# Replacements in a minibinder against an Actinomycetes S1 motif protein

The target was an S1 motif domain-containing protein from Actinomycetes.

Target sequence: MRPWRSVDGQFLYLPAGQDVWDQLRSRLQLGQQLTGTVVWVPNPRATGIGVDVDLPIGGFVDVFQLPHDTTRWPVVGTQMAFYVWWMDDRPQIRLLPADPHYRREDFDEWVLHEDTLAAAAYRAHHGTG

Starting binder sequence: MRLREIARKLRKLRRKLKRLRKEVEKNNSDEELIEAIKNLNQQLDEFEYTVDRYMKSPGVSPSVIKQFAKILKILIEIFEKILKKYRKKR

This is the structural model for those sequences.
């Protein structure tokens, strides 16, 4: 059952339970690439986008990773690559768009100052390249 | 101006939205109003998670705090539009 679902005309996040998430989470790694389809974009575009990654747990891209120019956000239906950005006890995968076109305009500078384990992991994989 | 203050205001907004949702559902209000409330609630869920994650970080830049404040203002404006629409229908 897909975690981003339309219920009574409203798109909601209804993931599989914690036991499923705990098992899935143990098999995923930060920086792992996933293909996903954008399925939820709020109006107005304020918080981020929901992504179906063909798993019983859904993904989300936070607004801070997306372009400040909201006309550059991917539209619902867009299929694209993402990196696993962050995971914790909340049953949802935080994602980073793999294509720089769909990232904030100053991503390279911003990620240097982002003080999270996710940003540190990203820098470790890309900082010397 | 502080991330803790943003988090406090966000929790207040969620409580206001929860009360509004109960009232709207009790009065059998139209589907557009219910849909707007559910959309805002989903946005609050995502934003609260992000704010909480940043509150656990050792340092949060002023530019990030400014962005959080801008997003909070947008969410409050959405709530006020929903509330105004509900009051007009009563």
């Amino acid at each position: 059952m897909r975690p981003w679902r339309s219920v009574d005309g409203q798109f909601l996040y209804l993931p599989a339970g914690q036991d499923v998430w705990d098992q899935l989470r143990s098999r995923l790694q930060l920086g792992q690439q996933l293909t996903g389809t954008v399925v939820w974009v709020p109006n107005p575009r304020a918080t981020g986008i929901g992504v179906d990654v063909d798993l019983p747990i859904g993904g989300f891209v936070d607004v801070f990773q997306l372009p400040h120019d909201t006309t550059r956000w991917p539209v619902v239906g867009t299929q694209m690559a993402f990196y696993v950005w962050w995971m914790d006890d909340r049953p949802q995968i935080r994602l980073l768009p793999a294509d720089p076109h769909y990232r904030r305009e100053d991503f390279d500078e911003w990620v240097l100052h982002e003080d999270t384990l996710a940003a540190a992991a990203y820098r470790a994989h890309h900082g010397t390249g | 101006m502080r991330l803790r203050e943003i988090a406090r205001k966000l929790r207040k907004l969620r409580r206001k939205l929860k009360r509004l949702r109960k009232e709207v559902e009790k009065n059998n209000s139209d589907e557009e109003l219910i849909e707007a409330i559910k959309n805002l609630n989903q946005q609050l869920d995502e934003f609260e998670y992000t704010v909480d994650r940043y509150m656990k970080s050792p340092g949060v830049s002023p530019s990030v705090i400014k962005q959080f404040a801008k997003i909070l203002k947008i969410l409050i404006e959405i709530f006020e539009k929903i509330l105004k629409k509900y009051r007009k229908k009563r």

All structures and effects described here came from computational prediction, not from measurement.

## Round 1: D45A/Y49E

D45A/Y49E, in the binder's second helix, was predicted to impair binding, so the starting design remained the running best. Y49 had hydrogen-bonded to target D88 and lain against target R90 and R94, whereas E49 reached only R90. A45 lost the aspartate's faint contact with R90. A carboxylate may be unwelcome near the acidic D88, but either replacement could have been responsible.

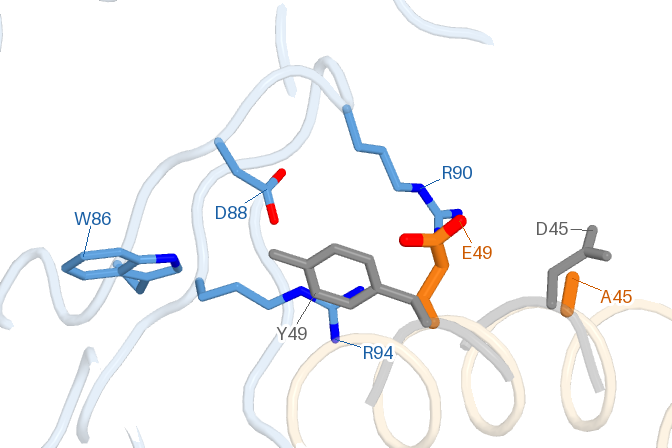
Y49E and D45A with target W86, D88, R90 and R94, showing old side chains in gray, new ones in orange and target residues in blue. Only one of the repeated predictions is pictured each time, with dashes for its possible hydrogen bonds; the text counts only contacts that most of the models share.

## Round 2: K38H/G59S

K38H/G59S was predicted to stabilize the complex and became the running best. In helix 2, H38 kept the lysine's contact with target Q10 and also reached target L12. In the loop after that helix, S59 supplied a hydroxyl and hydrogen-bonded to target D115, which glycine had only brushed. Either addition could account for the gain.

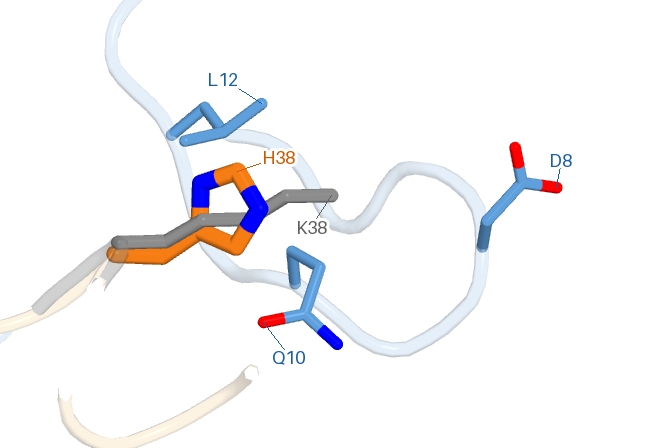
K38H with target D8, Q10 and L12.

## Round 3: E46Q

E46Q left predicted binding essentially unchanged and was not kept. E46, midway along helix 2, had formed salt bridges with target R90 and R94. The neutral amide gave these up but hydrogen-bonded to R94, while retaining the bond to target Q92 and the contact with target F60. Hydrogen bonding apparently served this site as well as charge pairing.

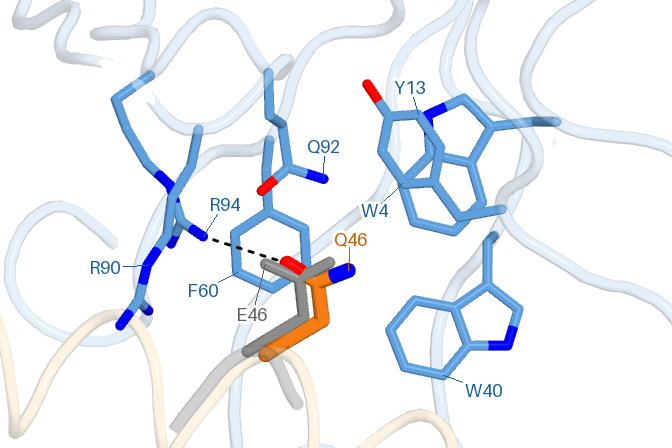
E46Q with target F60, R90, Q92 and R94 among its neighbors.

## Round 4: Q42M/R53H

The binder carrying Q42M/R53H was predicted to bind more weakly than the running best and was set aside. In helix 2, M42 still lay against target W4 and W40 and added target F11, but it lacked the glutamine's hydrogen bond to the backbone of target Y13. H53 stayed beside target W86 and lost the salt bridge to target D62. Both replacements removed polar interactions, and their costs could not be separated.

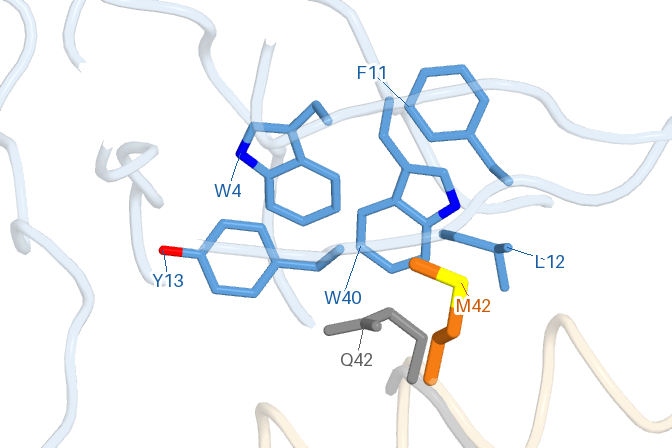
Q42M with target W4, F11, L12, Y13 and W40.

## Round 5: N39E/E46Q

N39E/E46Q made little difference to the predicted stability of the complex, and the running best stood. N39 had only skirted the target, while the longer E39 rested against target P42 and hydrogen-bonded to the backbone of target N43. Q46 again exchanged salt bridges for hydrogen bonding. The added contacts brought no net benefit.

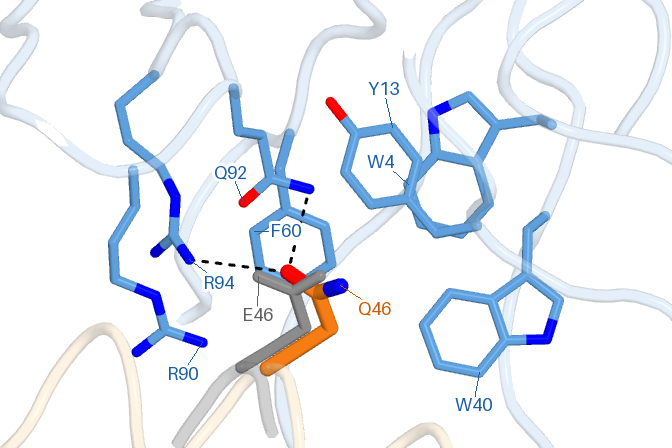
E46Q with surrounding target residues, including F60, Q92 and R94.

## Round 6: E35N

E35N had no appreciable effect on predicted binding and was not retained. Both side chains, early in helix 2, merely grazed target G9 and Q10, so there was probably little to lose by removing the charge.

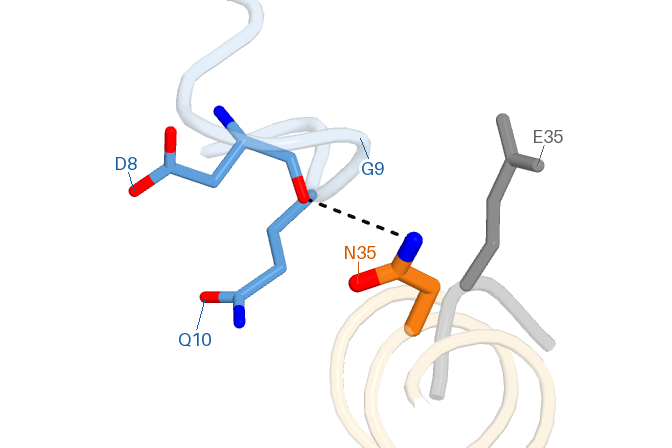
E35N with target D8, G9 and Q10.

## Round 7: L75T

L75T was predicted to destabilize the complex and was dropped. The leucine had extended from helix 3 to target T47, but the shorter, more polar threonine made no lasting contact with the target. This suggested that the position needed hydrophobic reach, perhaps also to support the binder's own helical packing.

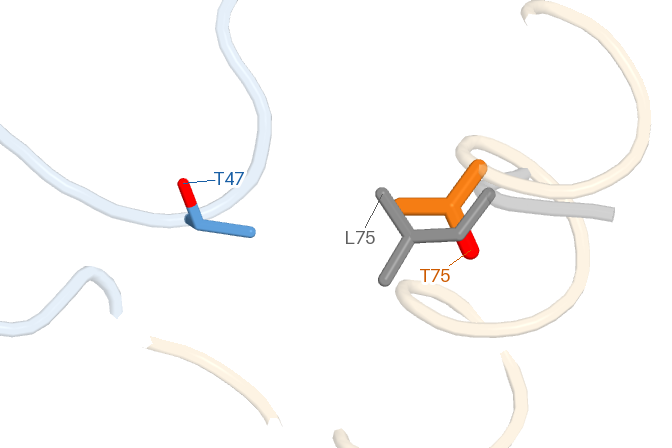
L75T with target T47.

## Round 8: Q67Y/L75S

Q67Y/L75S, both in helix 3, was predicted to impair binding severely, leaving the running best in place. Y67 lay against target F64, as glutamine had. S75 lost touch with target T47, and binder Q43 also lost its hydrogen bond to T47 and its contact with target P42. The result agreed with a need for bulk at position 75, although the tyrosine may have contributed.

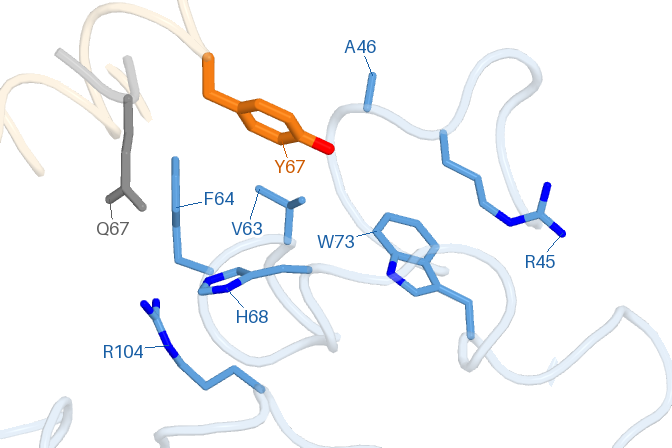
Q67Y with nearby target residues, including A46, V63 and F64.

## Round 9: R53M

With R53M, the binder was predicted to bind more tightly, and it became the running best. The arginine had formed a salt bridge with target D62 but also sat near the positive charge of target R94. Methionine removed both interactions and touched target W86 only lightly, while binder S57 gained contact with target D115.

Relief of repulsion may have outweighed the lost salt bridge. Histidine had also removed that repulsion in round 4, so either Q42M masked the benefit there or the flexible, nonpolar methionine fitted better.

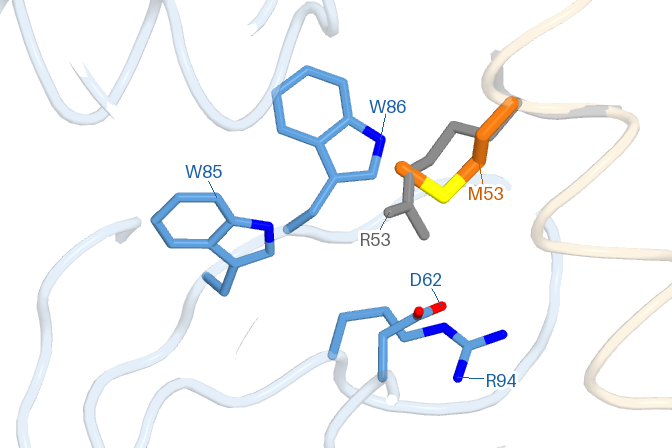
R53M with target D62, W85, W86 and R94.

## Round 10: E35Y/Y49A

Predicted binding held level with E35Y/Y49A, and the pair was not adopted. Y35 made fuller contact with target G9 and Q10 than glutamate had. A49 kept target R90 but lost target R94 and the hydrogen bond to target D88. A gain may have offset a loss, or Y49 may have mattered less than its contacts implied. Either way, the loss of its ring was not a sufficient explanation for round 1.

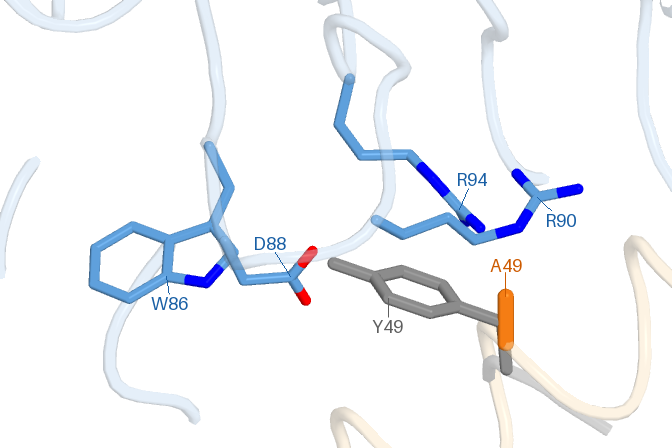
Y49A with target W86, D88, R90 and R94.

## Round 11: Y54H

Y54H was predicted neither to stabilize nor to destabilize the complex, so tyrosine stayed. Late in helix 2, the smaller ring lost contact with target F64 but still hydrogen-bonded to target E114 and lay against target T116. A ring able to donate a hydrogen bond seemed to be enough.

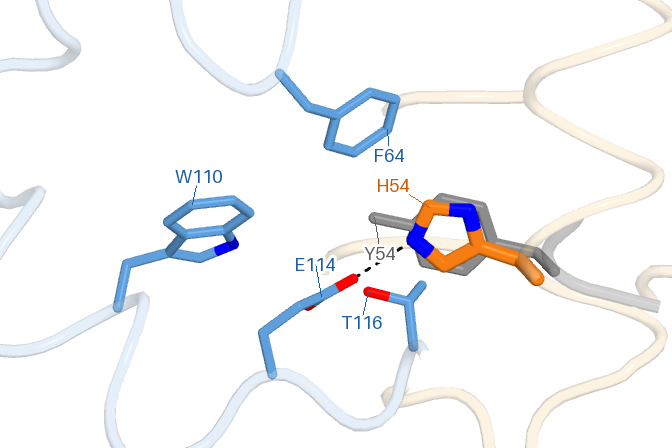
Y54H with target F64, W110, E114 and T116.

## Round 12: I34Y/Q43Y

I34Y/Q43Y was predicted to destabilize the complex greatly and was discarded. In helix 2, Q43 had fitted against target W40, P42 and T47, hydrogen-bonding to T47. Y43 lost T47 and bonded to the backbone of target N43 instead. Y34 made poorer contact with target Q10 than isoleucine had, and binder H38 lost a hydrogen bond to Q10. Either bulky ring could have disturbed the fit.

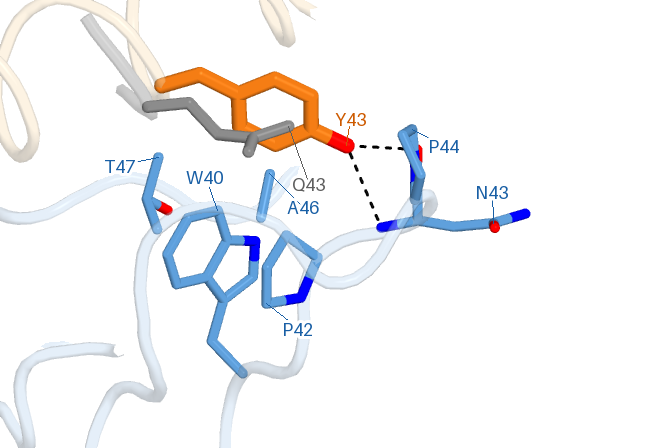
Q43Y with target W40, P42, N43, P44, A46 and T47.

## Round 13: H38Q/Y54K

Weaker binding was predicted for H38Q/Y54K, and neither replacement was carried forward. Q38 still touched target Q10 and L12 but lacked the histidine's hydrogen bond to Q10. K54 formed a salt bridge with target E114 and still met target F64, yet lost target T116, while binder V64 and Q67 lost contact with F64. Since histidine had been tolerated at position 54, a ring may suit it better than a flexible chain, though H38Q could also explain the decline.

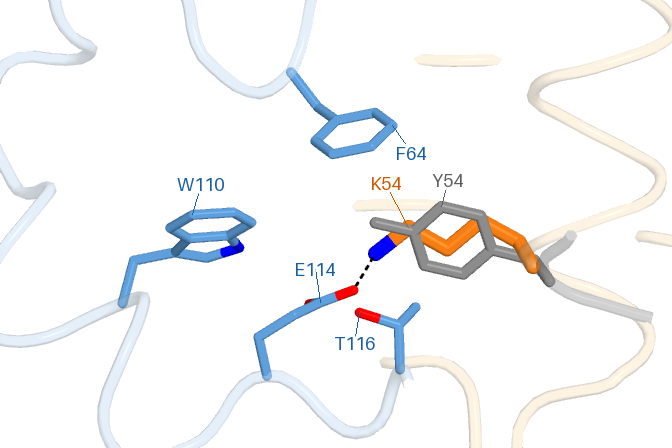
Y54K with target F64, W110, E114 and T116.

## Round 14: N39E/E46Q

N39E/E46Q, now on a binder containing M53, was predicted to improve binding and gave a new running best. E39 lay against target W40 and P42 and hydrogen-bonded to W40, where asparagine had made only glancing contact. Q46 replaced the salt bridges with side-chain and backbone hydrogen bonds to target R94, and binder T50 also bonded to R94.

The same pair had been neutral in round 5, when the binder differed only in having R53. Removing the negative charge at position 46 may have been easier once that arginine no longer stood near R94, although the contacts did not establish this.

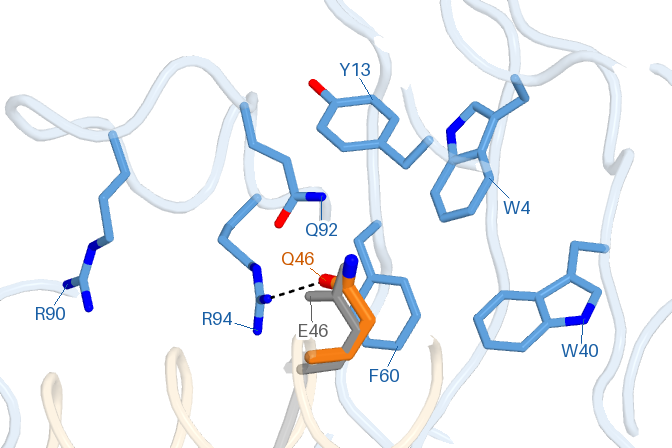
E46Q amid target residues including F60, R90, Q92 and R94.

## Round 15: E48D

E48D left the predicted stability about the same and was not kept. The shorter side chain preserved the negative charge in helix 2 and, like glutamate, had only marginal contact with target R90.

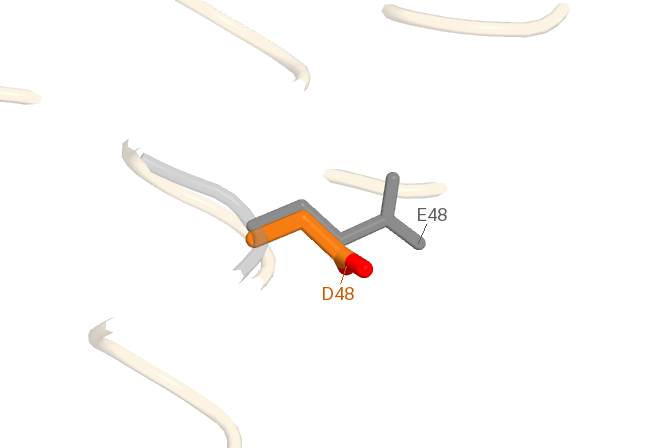
E48D, with no target residue near enough to be drawn.

## Round 16: Q46Y/S59A

Q46Y/S59A was predicted to impair binding, and the running best was unchanged. Y46 gained contacts with target W4, Y13 and W40 but lost the side-chain hydrogen bonds to target Q92 and R94. A59, lacking a hydroxyl, lost the bond to target D115. Extra aromatic packing apparently could not compensate, though the penalty could not be assigned to one site.

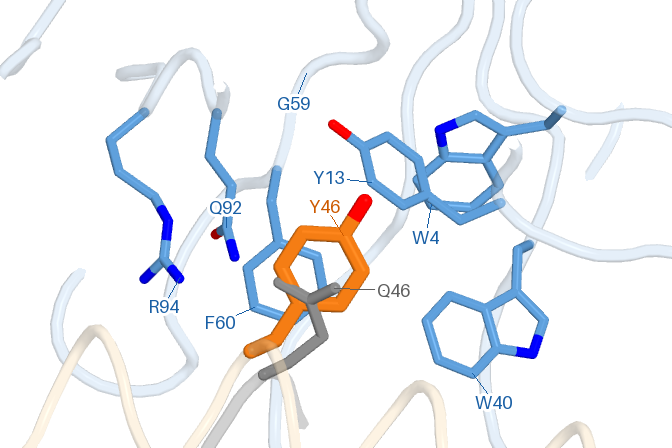
Q46Y with target residues including W4, Y13, W40, F60, Q92 and R94.

## Round 17: E35S/E48D

With E35S/E48D, the binder was predicted to bind about as tightly as before, and the pair was not retained. S35 exchanged packing against target Q10 for a backbone hydrogen bond, and D48 now formed a salt bridge with target R90, while binder E39 lost its bond to target W40. These changes may have canceled, and both positions had appeared tolerant earlier.

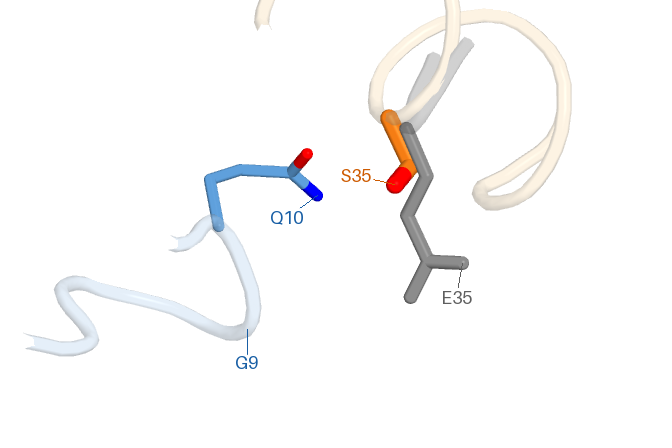
E35S with target G9 and Q10.

## The resulting design

The best design overall came from round 14 and carried K38H/N39E/E46Q/R53M/G59S. It was predicted to bind far more tightly than the starting design, with a confidently modeled interface.

Final binder sequence: MRLREIARKLRKLRRKLKRLRKEVEKNNSDEELIEAIHELNQQLDQFEYTVDMYMKSPSVSPSVIKQFAKILKILIEIFEKILKKYRKKR

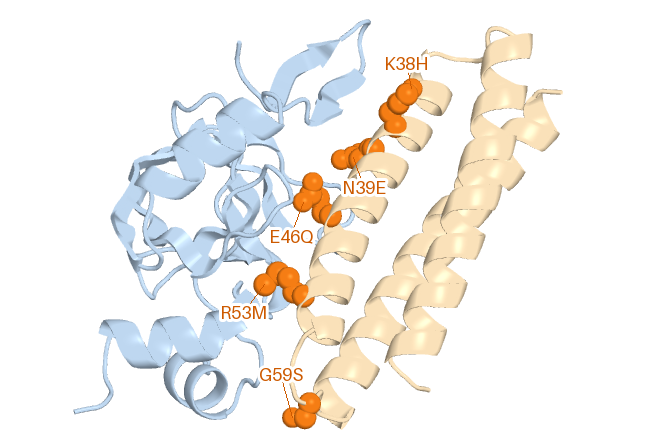
The final complex, with the target in pale blue, the binder in pale orange and side chains that differ from the start as orange spheres.

## What the predictions favor

The predictions favored an interface carried by helix 2, with hydrogen-bonding side chains along it: binder Q42 and Q43 beside target W40, Q43 also bonding to target T47, Q46 facing target Q92 and R94, and T50 facing target D62 and R94. Nonpolar methionine was preferred to arginine at position 53, and tyrosine or histidine suited position 54 beside target E114. H38, E39 and S59 were favored too, though each entered as part of a pair.

Helix 3 supplied mainly nonpolar contacts, with binder V64 and F68 against target F64, and I74, L75 and I78 against target A46, T47 and P44, respectively. Of these, only position 75 was varied, and leucine was preferred to small polar residues.

The clearest things to avoid were shortening L75 and returning arginine to position 53. Paired replacements also cautioned against tyrosine at 34, 43, 46 or 67, methionine at 42, glutamate at 49 and lysine at 54. Positions 35 and 48 tolerated the replacements tried, and an added contact or salt bridge did not by itself ensure tighter predicted binding.